# Edits to a nanobody designed against a Tissierellia dUTPase

The target was deoxyuridine 5'-triphosphate nucleotidohydrolase (dUTPase) from Tissierellia.

Target sequence: MKLKMVTEKFTPTYATEGSAGFDLYCNNEEPIVVKPNEVVKIPTGIKVSIPEGYFGAVYPRSSAGIKHRITLANTVGIIDSDYRGDIQIFFVNESDKEYTINNGDRLAQMIIQPYVRAEIEIVDSLDETKRGEGGIGSTGK

Starting nanobody (VHH) binder, numbered sequentially: QLQLVESGGGLVQAGGSMRLSCAASRNIRGLTMGWHRQAPGKQRELVAKIFYSIPLYADSVKGRFTISRDNTKNTVYLQMNSLKVEDTAVYYCAAIDFEEMRRYWGQGTQVTVSS

In silico complex, binder last:
């Protein structure tokens, strides 16, 4: 699959052949100091054309320093296949210390994932199952 | 502009269960809702958060705690199972509003897990 991409400055790459996602670069011209509990929006300077049947999932990069200081404010970013705007990363500082985001930092990654679009049928009731309305663990154990 | 009110805290035995609720003063659709906790002498830490239907959990609570939301009641829940003494803390409801780029906090509710 080819992912068409327009880049302003940084070109994302897969770090290794086994990487599930490509790294996103922070494209903030000046350093941004993120105070404790502060929420910021960081541009990446990229736009993508994700093929139909797929979406882009934005996750934090796994790092001891990153996981202790700054996380994604929206848990995971969802980039739909018809989105053509700049990919932006929403961070929140979960620590009690300032964190500085520098231009070119790699704090997030994108994974291109397939999905199934359901045809939704509205019904009056659902068929019965052993689980019913029980949820996790309701059918035994 | 957004008020968050926690309820459901109290005393519980180790191994027990407890459910926290957080009522919001306005529509929570599109907000990241979450629970943080602060034990005596510790920093406030993330426990769980949820954006739409996508949760994220701290490693220390995975498999034991479940966050959920009811947008029609503007309420977020934390179901806490298999409670341990180390879960004792003040639990705070939190929200992130992406239009304002701002985080809101509740006043907190005490959870005490006794052995």
């Amino acid at each position: 699959m080819k992912l068409k991409m327009v880049t302003e400055k940084f070109t994302p790459t897969y770090a290794t052949e086994g990487s599930a996602g490509f790294d996103l670069y922070c494209n903030n011209e000046e350093p941004i100091v993120v105070k404790p509990n502060e929420v910021v929006k960081i541009p990446t300077g990229i736009k993508v054309s994700i093929p139909e049947g797929y979406f882009g999932a934005v996750y934090p990069r796994s790092s001891a320093g990153i996981k202790h200081r700054i996380t994604l404010a929206n848990t995971v970013g969802i980039i739909d296949s018809d989105y053509r705007g700049d990919i932006q990363i929403f961070f929140v500082n979960e620590s009690d210390k300032e964190y500085t985001i520098n231009n070119g930092d790699r704090l997030a990654q994108m994974i291109i994932q397939p999905y199934v679009r359901a045809e939704i049928e509205i019904v009056d009731s659902l068929d019965e199952t052993k689980r019913g309305e029980g949820g996790i663990g309701s059918t035994g154990k | 502009q957004l008020q968050l009110v926690e309820s459901g805290g109290g005393l519980v035995q180790a191994g027990g269960s407890m459910r926290l609720s957080c009522a919001a003063s306005r529509n929570i659709r599109g907000l990241t809702m979450g629970w943080h906790r602060q034990a005596p002498g510790k920093q406030r830490e993330l426990v769980a958060k949820i954006f739409y239907s996508i949760p994220l959990y701290a490693d220390s609570v995975k498999g034991r705690f479940t966050i959920s939301r009811d947008n029609t009641k503007n309420t977020v829940y934390l179901q806490m199972n298999s409670l341990k003494v180390e879960d004792t803390a003040v639990y705070y409801c939190a929200a992130i509003d992406f239009e304002e780029m701002r985080r809101y906090w509740g006043q907190g509710t005490q959870v005490t897990v006794s052995s």

Every structure and binding outcome described here was computed, and nothing was measured experimentally.

## 1. R102L

Binder Arg102, in CDR3, only grazed target Val39. Its replacement with leucine was predicted to destabilize the complex severely, and the starting sequence remained the working design. The mutant could not be placed reliably on the target. So marginal a contact did not explain a loss of this size, although an effect on the conformation of CDR3 was possible.

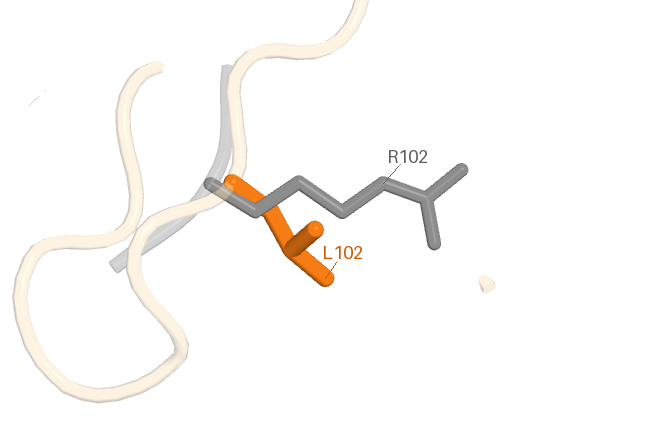
R102L overlaid on the earlier pose, with the old side chain gray and the new one orange; target residues, otherwise blue, are too distant to appear. Dashes in these pictures mark polar contacts in a single prediction; a bond that most other predictions lack is treated as absent in the text.

## 2. R103H

Binder Arg103, also in CDR3, formed a hydrogen bond to target Asn37 and a salt bridge with target Glu94. With histidine there, predicted binding was much weaker, and the edit was dropped. No dependable binding mode emerged. Histidine is shorter and mostly uncharged, so it may have given up the arginine's interactions without adequate compensation.

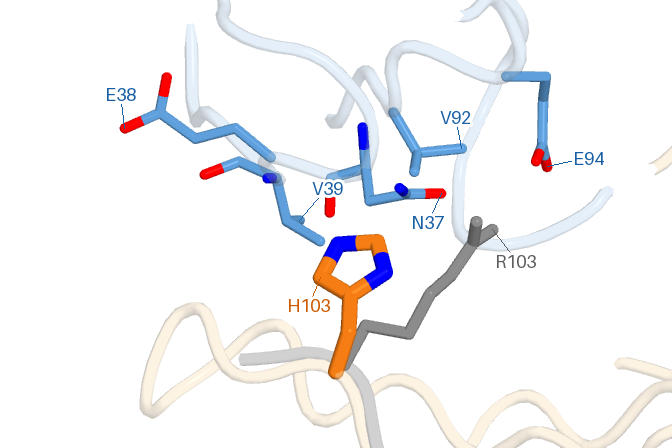
R103H overlaid on the earlier pose, near target Asn37, Val92 and Glu94.

## 3. I96M

Methionine replaced binder Ile96, a CDR3 residue that rested against target Val39, Ala73 and Val92. The mutant was a far poorer predicted binder and was set aside. Its position on the target was uncertain. Because both residues are hydrophobic, the result suggested that this patch preferred the compact, branched shape of isoleucine to a longer, flexible chain.

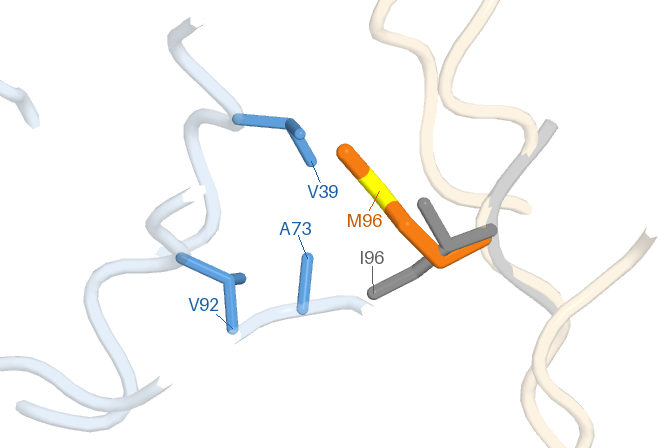
I96M overlaid on the earlier pose, with target Val39, Ala73 and Val92.

## 4. L31M/F51Y

Binder Leu31 in CDR1 had no persistent contact with the target, while Phe51 in CDR2 lay against target Asn74. Changing them to methionine and tyrosine, respectively, was predicted to stabilize the complex, and this mutant became the working design.

Met31 likewise made no lasting contact, and Tyr51 stayed against Asn74. Binder Lys49 lost its hydrogen bond to target Thr71. Tyrosine keeps the aromatic ring and adds a hydroxyl, which may have suited this polar target loop. However, no new contact explained the gain, and neither edit could be credited alone.

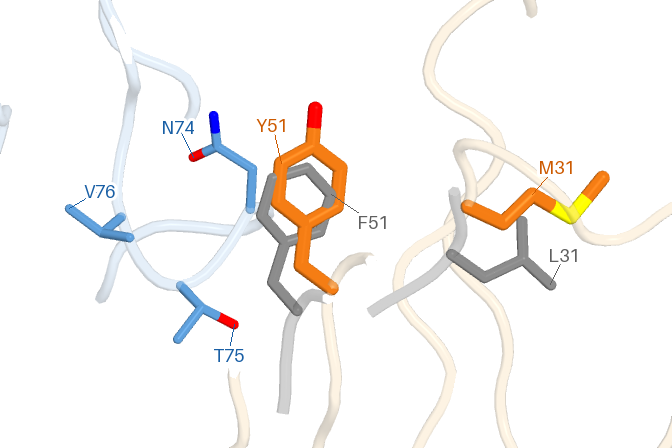
L31M/F51Y, shown with target Asn74, Thr75 and Val76.

## 5. L56I/R103N

Isoleucine replaced binder Leu56, which touched target Thr75 from CDR2, and asparagine replaced Arg103, the partner of target Asn37 and Glu94. Together the edits were predicted to be strongly deleterious, and neither was kept. The model gave no trustworthy arrangement of the complex. Asparagine may have been too short to substitute for arginine, or the altered branching at position 56 may have fitted poorly; this mutant could not separate the two effects.

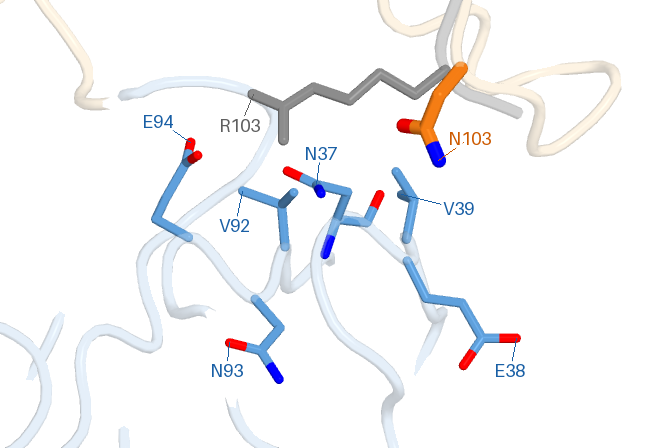
The R103N edit overlaid on the earlier pose, near target Asn37, Val92 and Glu94.

## 6. Y52E

Binder Tyr52, in CDR2, had no consistent target contact. With glutamate in its place, predicted binding was stronger, and the edit joined L31M/F51Y in the working design.

Glu52 did not engage the target steadily either, but its neighbors gained contacts. Binder Tyr51 now reached target Thr75, and the backbone of binder Ile54 formed a hydrogen bond to the same residue. The benefit was therefore probably indirect, perhaps through better seating of CDR2 against the target loop.

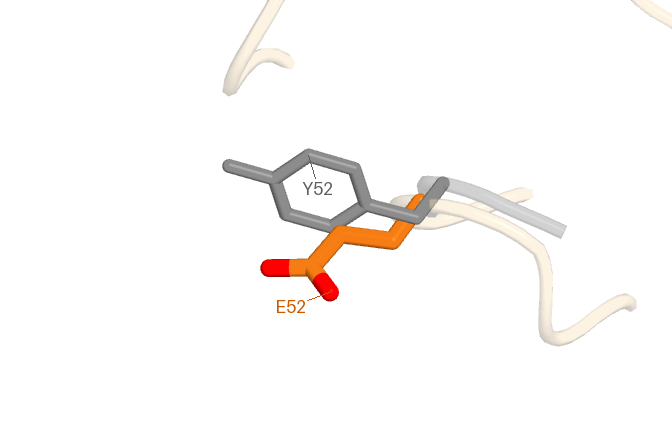
Y52E, with no target residue near enough to be drawn.

## 7. Y51I

The ring of binder Tyr51, which lay against target Asn74 and Thr75, was exchanged for an isoleucine side chain. The edit was predicted to destabilize the complex greatly and was not retained. The mutant's placement was too uncertain to assign contacts. Isoleucine branches next to the backbone and has no flat face, so it probably could not cover the loop as the ring had.

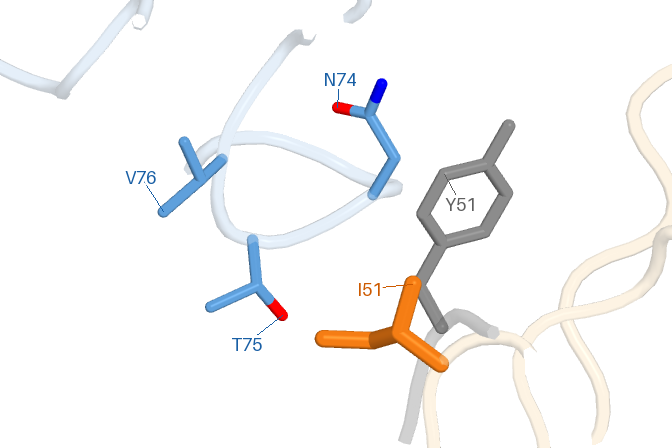
Y51I beside target Asn74, Thr75 and Val76.

## 8. Y51H

Histidine was next substituted for binder Tyr51 at the contact with target Asn74 and Thr75. The change was predicted to be about neutral, and the working design kept tyrosine. His51 preserved the packing against both residues. This suggested that a smaller planar ring could serve and that the tyrosine hydroxyl was not essential.

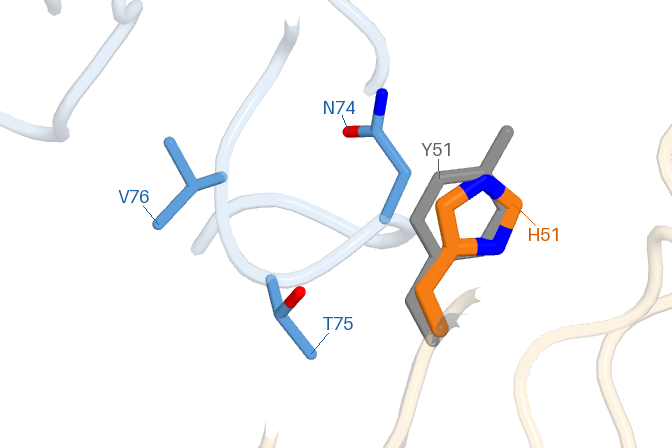
Y51H beside target Asn74, Thr75 and Val76.

## 9. Y51Q/I54V

This mutant combined glutamine at binder Tyr51, which touched target Asn74 and Thr75, with valine at binder Ile54. The isoleucine had contacted target Val76 and Ile78, and its backbone had hydrogen-bonded to Thr75. Predicted binding was far weaker, and both edits were discarded.

No credible bound structure was obtained. Glutamine removed the ring and valine shortened a side chain facing hydrophobic partners, so either or both could have loosened the fit of CDR2.

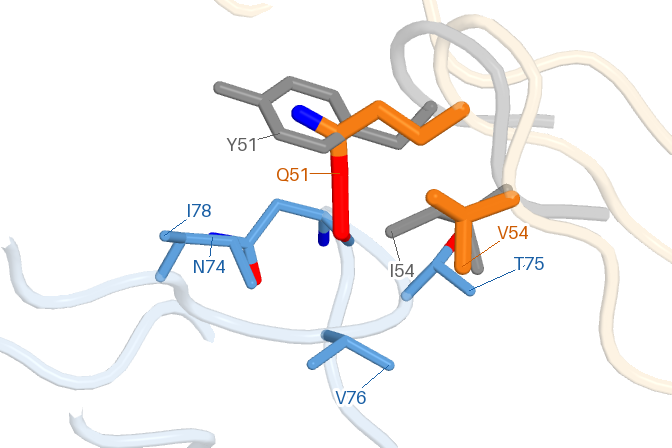
Y51Q/I54V with target Asn74, Thr75, Val76 and Ile78.

## 10. L56Y/I96V

Binder Leu56, which rested on target Thr75, became tyrosine, and binder Ile96, which spanned target Val39, Ala73 and Val92, became valine. The mutant was a poorer predicted binder, leaving the working design unchanged.

Tyr56 only brushed Thr75. Val96 retained Val39 but no longer reached Ala73 or Val92, although binder Thr32 gained packing against Ala73. Reduced contact at both edited sites was a plausible cause, but the loss could not be apportioned between them.

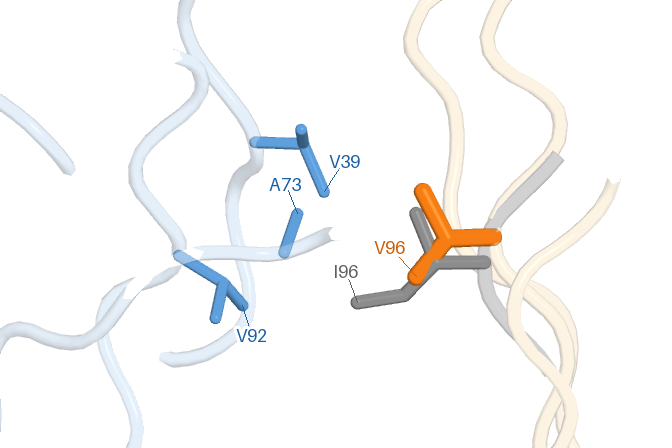
The I96V edit with target Val39, Ala73 and Val92.

## 11. Y51L

Leucine replaced binder Tyr51 opposite target Asn74 and Thr75. The edit was predicted to be deleterious, though less so than Y51I, and was not carried forward.

Leu51 touched Asn74 but lost Thr75. Elsewhere, binder Thr32 gained packing on target Ala73, binder Lys49 bonded to the Asn74 backbone, and binder Met101 formed a backbone hydrogen bond with target Val39. Contacts from binder Gln43, Ile96 and Met101 to target Asp96, Val39 and Lys41, respectively, disappeared. Taken together, the edits at position 51 suggested that a flat ring mattered more than hydrophobicity alone.

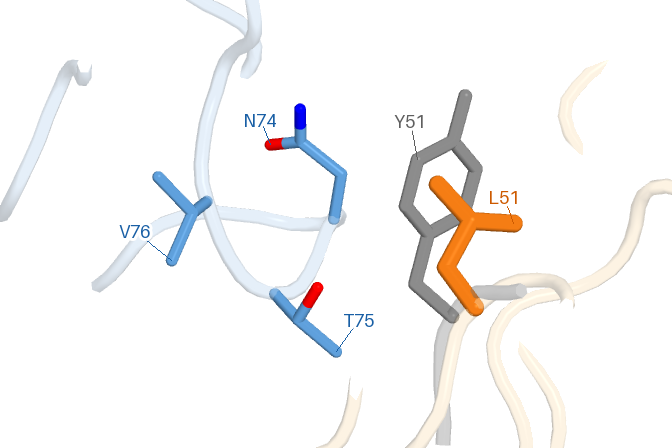
Y51L beside target Asn74, Thr75 and Val76.

## 12. R103H

Histidine was tried again at binder Arg103, now in the L31M/F51Y/Y52E background, where the arginine formed a salt bridge with target Glu94. Predicted binding was weaker, and the edit was not adopted.

This time the contacts could be described. His103 lay against target Asn37, Val92 and Glu94, with a backbone-to-backbone hydrogen bond to Asn37 and a further hydrogen bond to Glu94. Binder Met101 gained a backbone bond with target Val39, and framework Trp105 bonded to Asn37. Binder Gln43 lost its bond to target Asp96, and binder Ile96 lost contact with Val39. The new hydrogen bonds apparently did not repay what was given up.

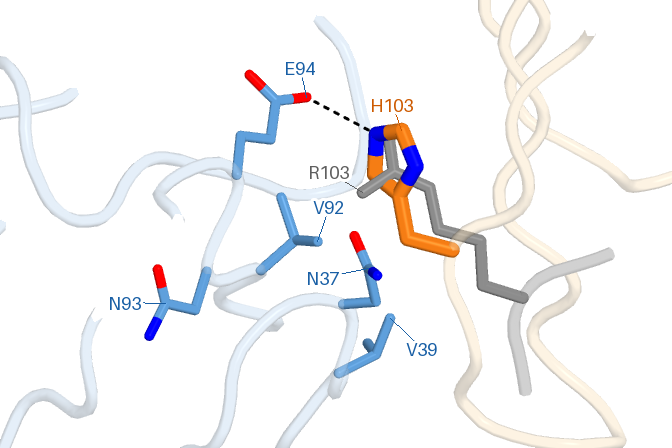
R103H with target Asn37, Val39, Val92, Asn93 and Glu94.

## 13. R103N

Asparagine replaced binder Arg103, the salt-bridge partner of target Glu94, this time without an accompanying edit. It was predicted to destabilize the complex severely, and arginine was retained. No well-defined pose resulted. A short, polar side chain probably supplied neither charge pairing nor useful packing. This edit alone could thus have accounted for the outcome of L56I/R103N, leaving the effect of L56I unknown.

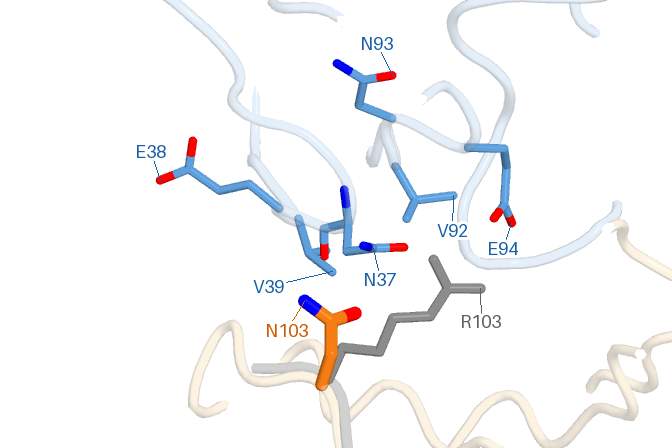
R103N overlaid on the earlier pose, near target Asn37, Val92 and Glu94.

## 14. I96Q

Binder Ile96, in contact with target Val39, Ala73 and Val92, was changed to glutamine. The mutant was a much poorer predicted binder and was dropped. Its orientation on the target was unresolved. Burying an amide against nonpolar side chains was probably costly, and glutamine, like methionine, lacks the compact shape of isoleucine.

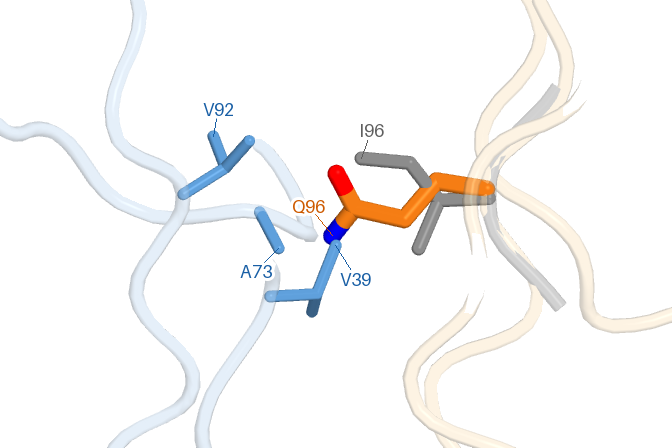
I96Q overlaid on the earlier pose, with target Val39, Ala73 and Val92.

## 15. R103L

Leucine was substituted for binder Arg103, which paired with target Glu94. The edit was predicted to be beneficial and was added to the working design.

Leu103 packed against target Asn37, Val92 and Glu94, and its backbone hydrogen-bonded to that of Asn37. As with histidine, binder Met101 gained a backbone bond with target Val39 and binder Trp105 bonded to Asn37. The contacts of binder Gln43 with target Asp96 and of binder Ile96 with Val39 were again lost.

The salt bridge was therefore dispensable in the model. Histidine and leucine gave nearly the same contacts but opposite outcomes, which suggested that a nonpolar side chain better suited Val92 and the aliphatic part of Glu94.

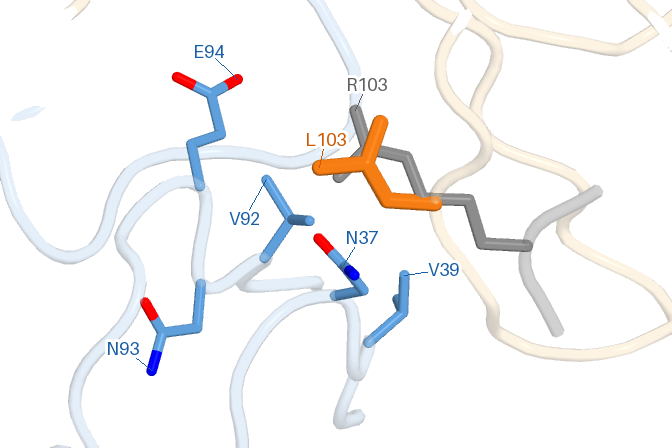
R103L with target Asn37, Val39, Val92, Asn93 and Glu94.

## 16. T32N/K49Y

Binder Thr32, in CDR1, hydrogen-bonded to the backbone of target Ala73. Binder Lys49, in CDR2, bonded to the backbone of target Leu72 and leaned on target Thr75. Changing them to asparagine and tyrosine, respectively, was predicted to be highly deleterious, and the working design stood.

The mutant had no reliable bound position. Hydrogen bonds to a backbone depend on precise reach and direction, which either edit could have upset, and the bulky tyrosine may also have crowded the interface.

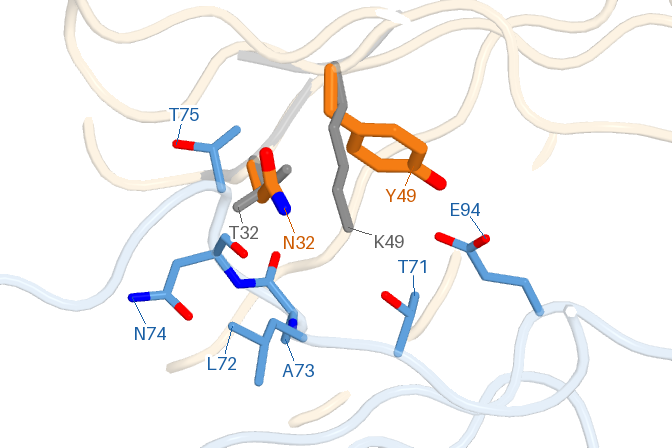
T32N/K49Y overlaid on the earlier pose, with target Thr71 through Thr75 and Glu94.

## 17. M101I

Isoleucine replaced binder Met101, a CDR3 residue that lay across target Val39, Val40 and Phe90 and shared a backbone hydrogen bond with Val39. Predicted binding was much weaker, and methionine was kept. The complex could not be modelled with confidence. The shorter, branched isoleucine may have failed to span the patch or may have disturbed the backbone pairing.

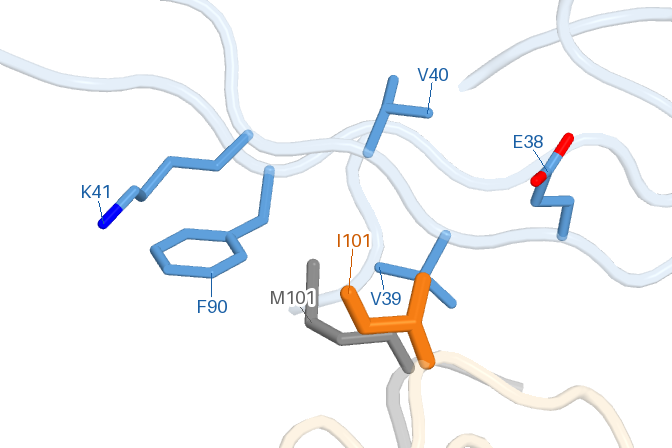
M101I overlaid on the earlier pose, with target Glu38 through Lys41 and Phe90.

## Final design and interface preferences

The best design overall carried L31M/F51Y/Y52E/R103L. It was a far better predicted binder than the starting nanobody, and its interface was modelled with moderate confidence.

Final sequence: QLQLVESGGGLVQAGGSMRLSCAASRNIRGMTMGWHRQAPGKQRELVAKIYESIPLYADSVKGRFTISRDNTKNTVYLQMNSLKVEDTAVYYCAAIDFEEMRLYWGQGTQVTVSS

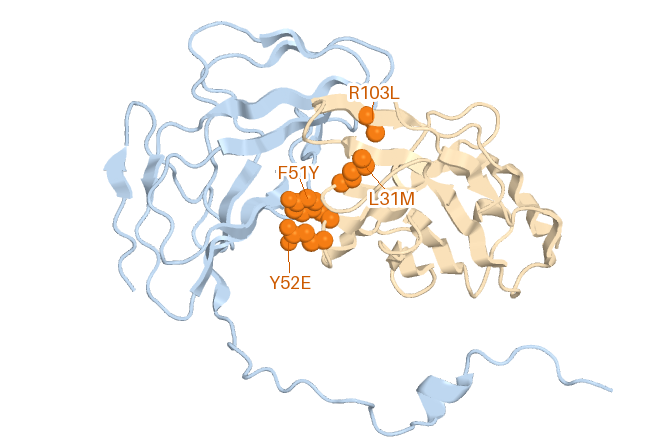
The final complex, with the target pale blue, the binder pale orange and side chains that differ from the start shown as orange spheres.

In CDR3, the predictions favored hydrophobic side chains of particular shapes: isoleucine at 96 against target Ala73 and Val92, methionine at 101 across target Val39, Val40 and Phe90, and leucine at 103 against target Asn37, Val92 and Glu94. Backbone hydrogen bonds from positions 101 and 103 joined this loop to a target strand. Binder Phe98 contacted target Ala73, Asn74 and Phe90, while framework His36 and Trp105 met target Glu94 and Asn37, respectively; these binder residues were never varied.

Along target Leu72 to Ile78, the predictions favored a flat ring at binder position 51, with tyrosine and histidine about equal, and glutamate over tyrosine at the noncontacting position 52. They also supported keeping binder Thr32 and Lys49 as hydrogen-bond partners for the target backbone, and Ile54 and Leu56 for aliphatic packing, although these were changed only in paired edits.

The predictions disfavored aliphatic residues at 51, methionine or glutamine at 96, isoleucine at 101, and asparagine or histidine at 103. They also argued against leucine in place of binder Arg102, even though that residue scarcely reached the target.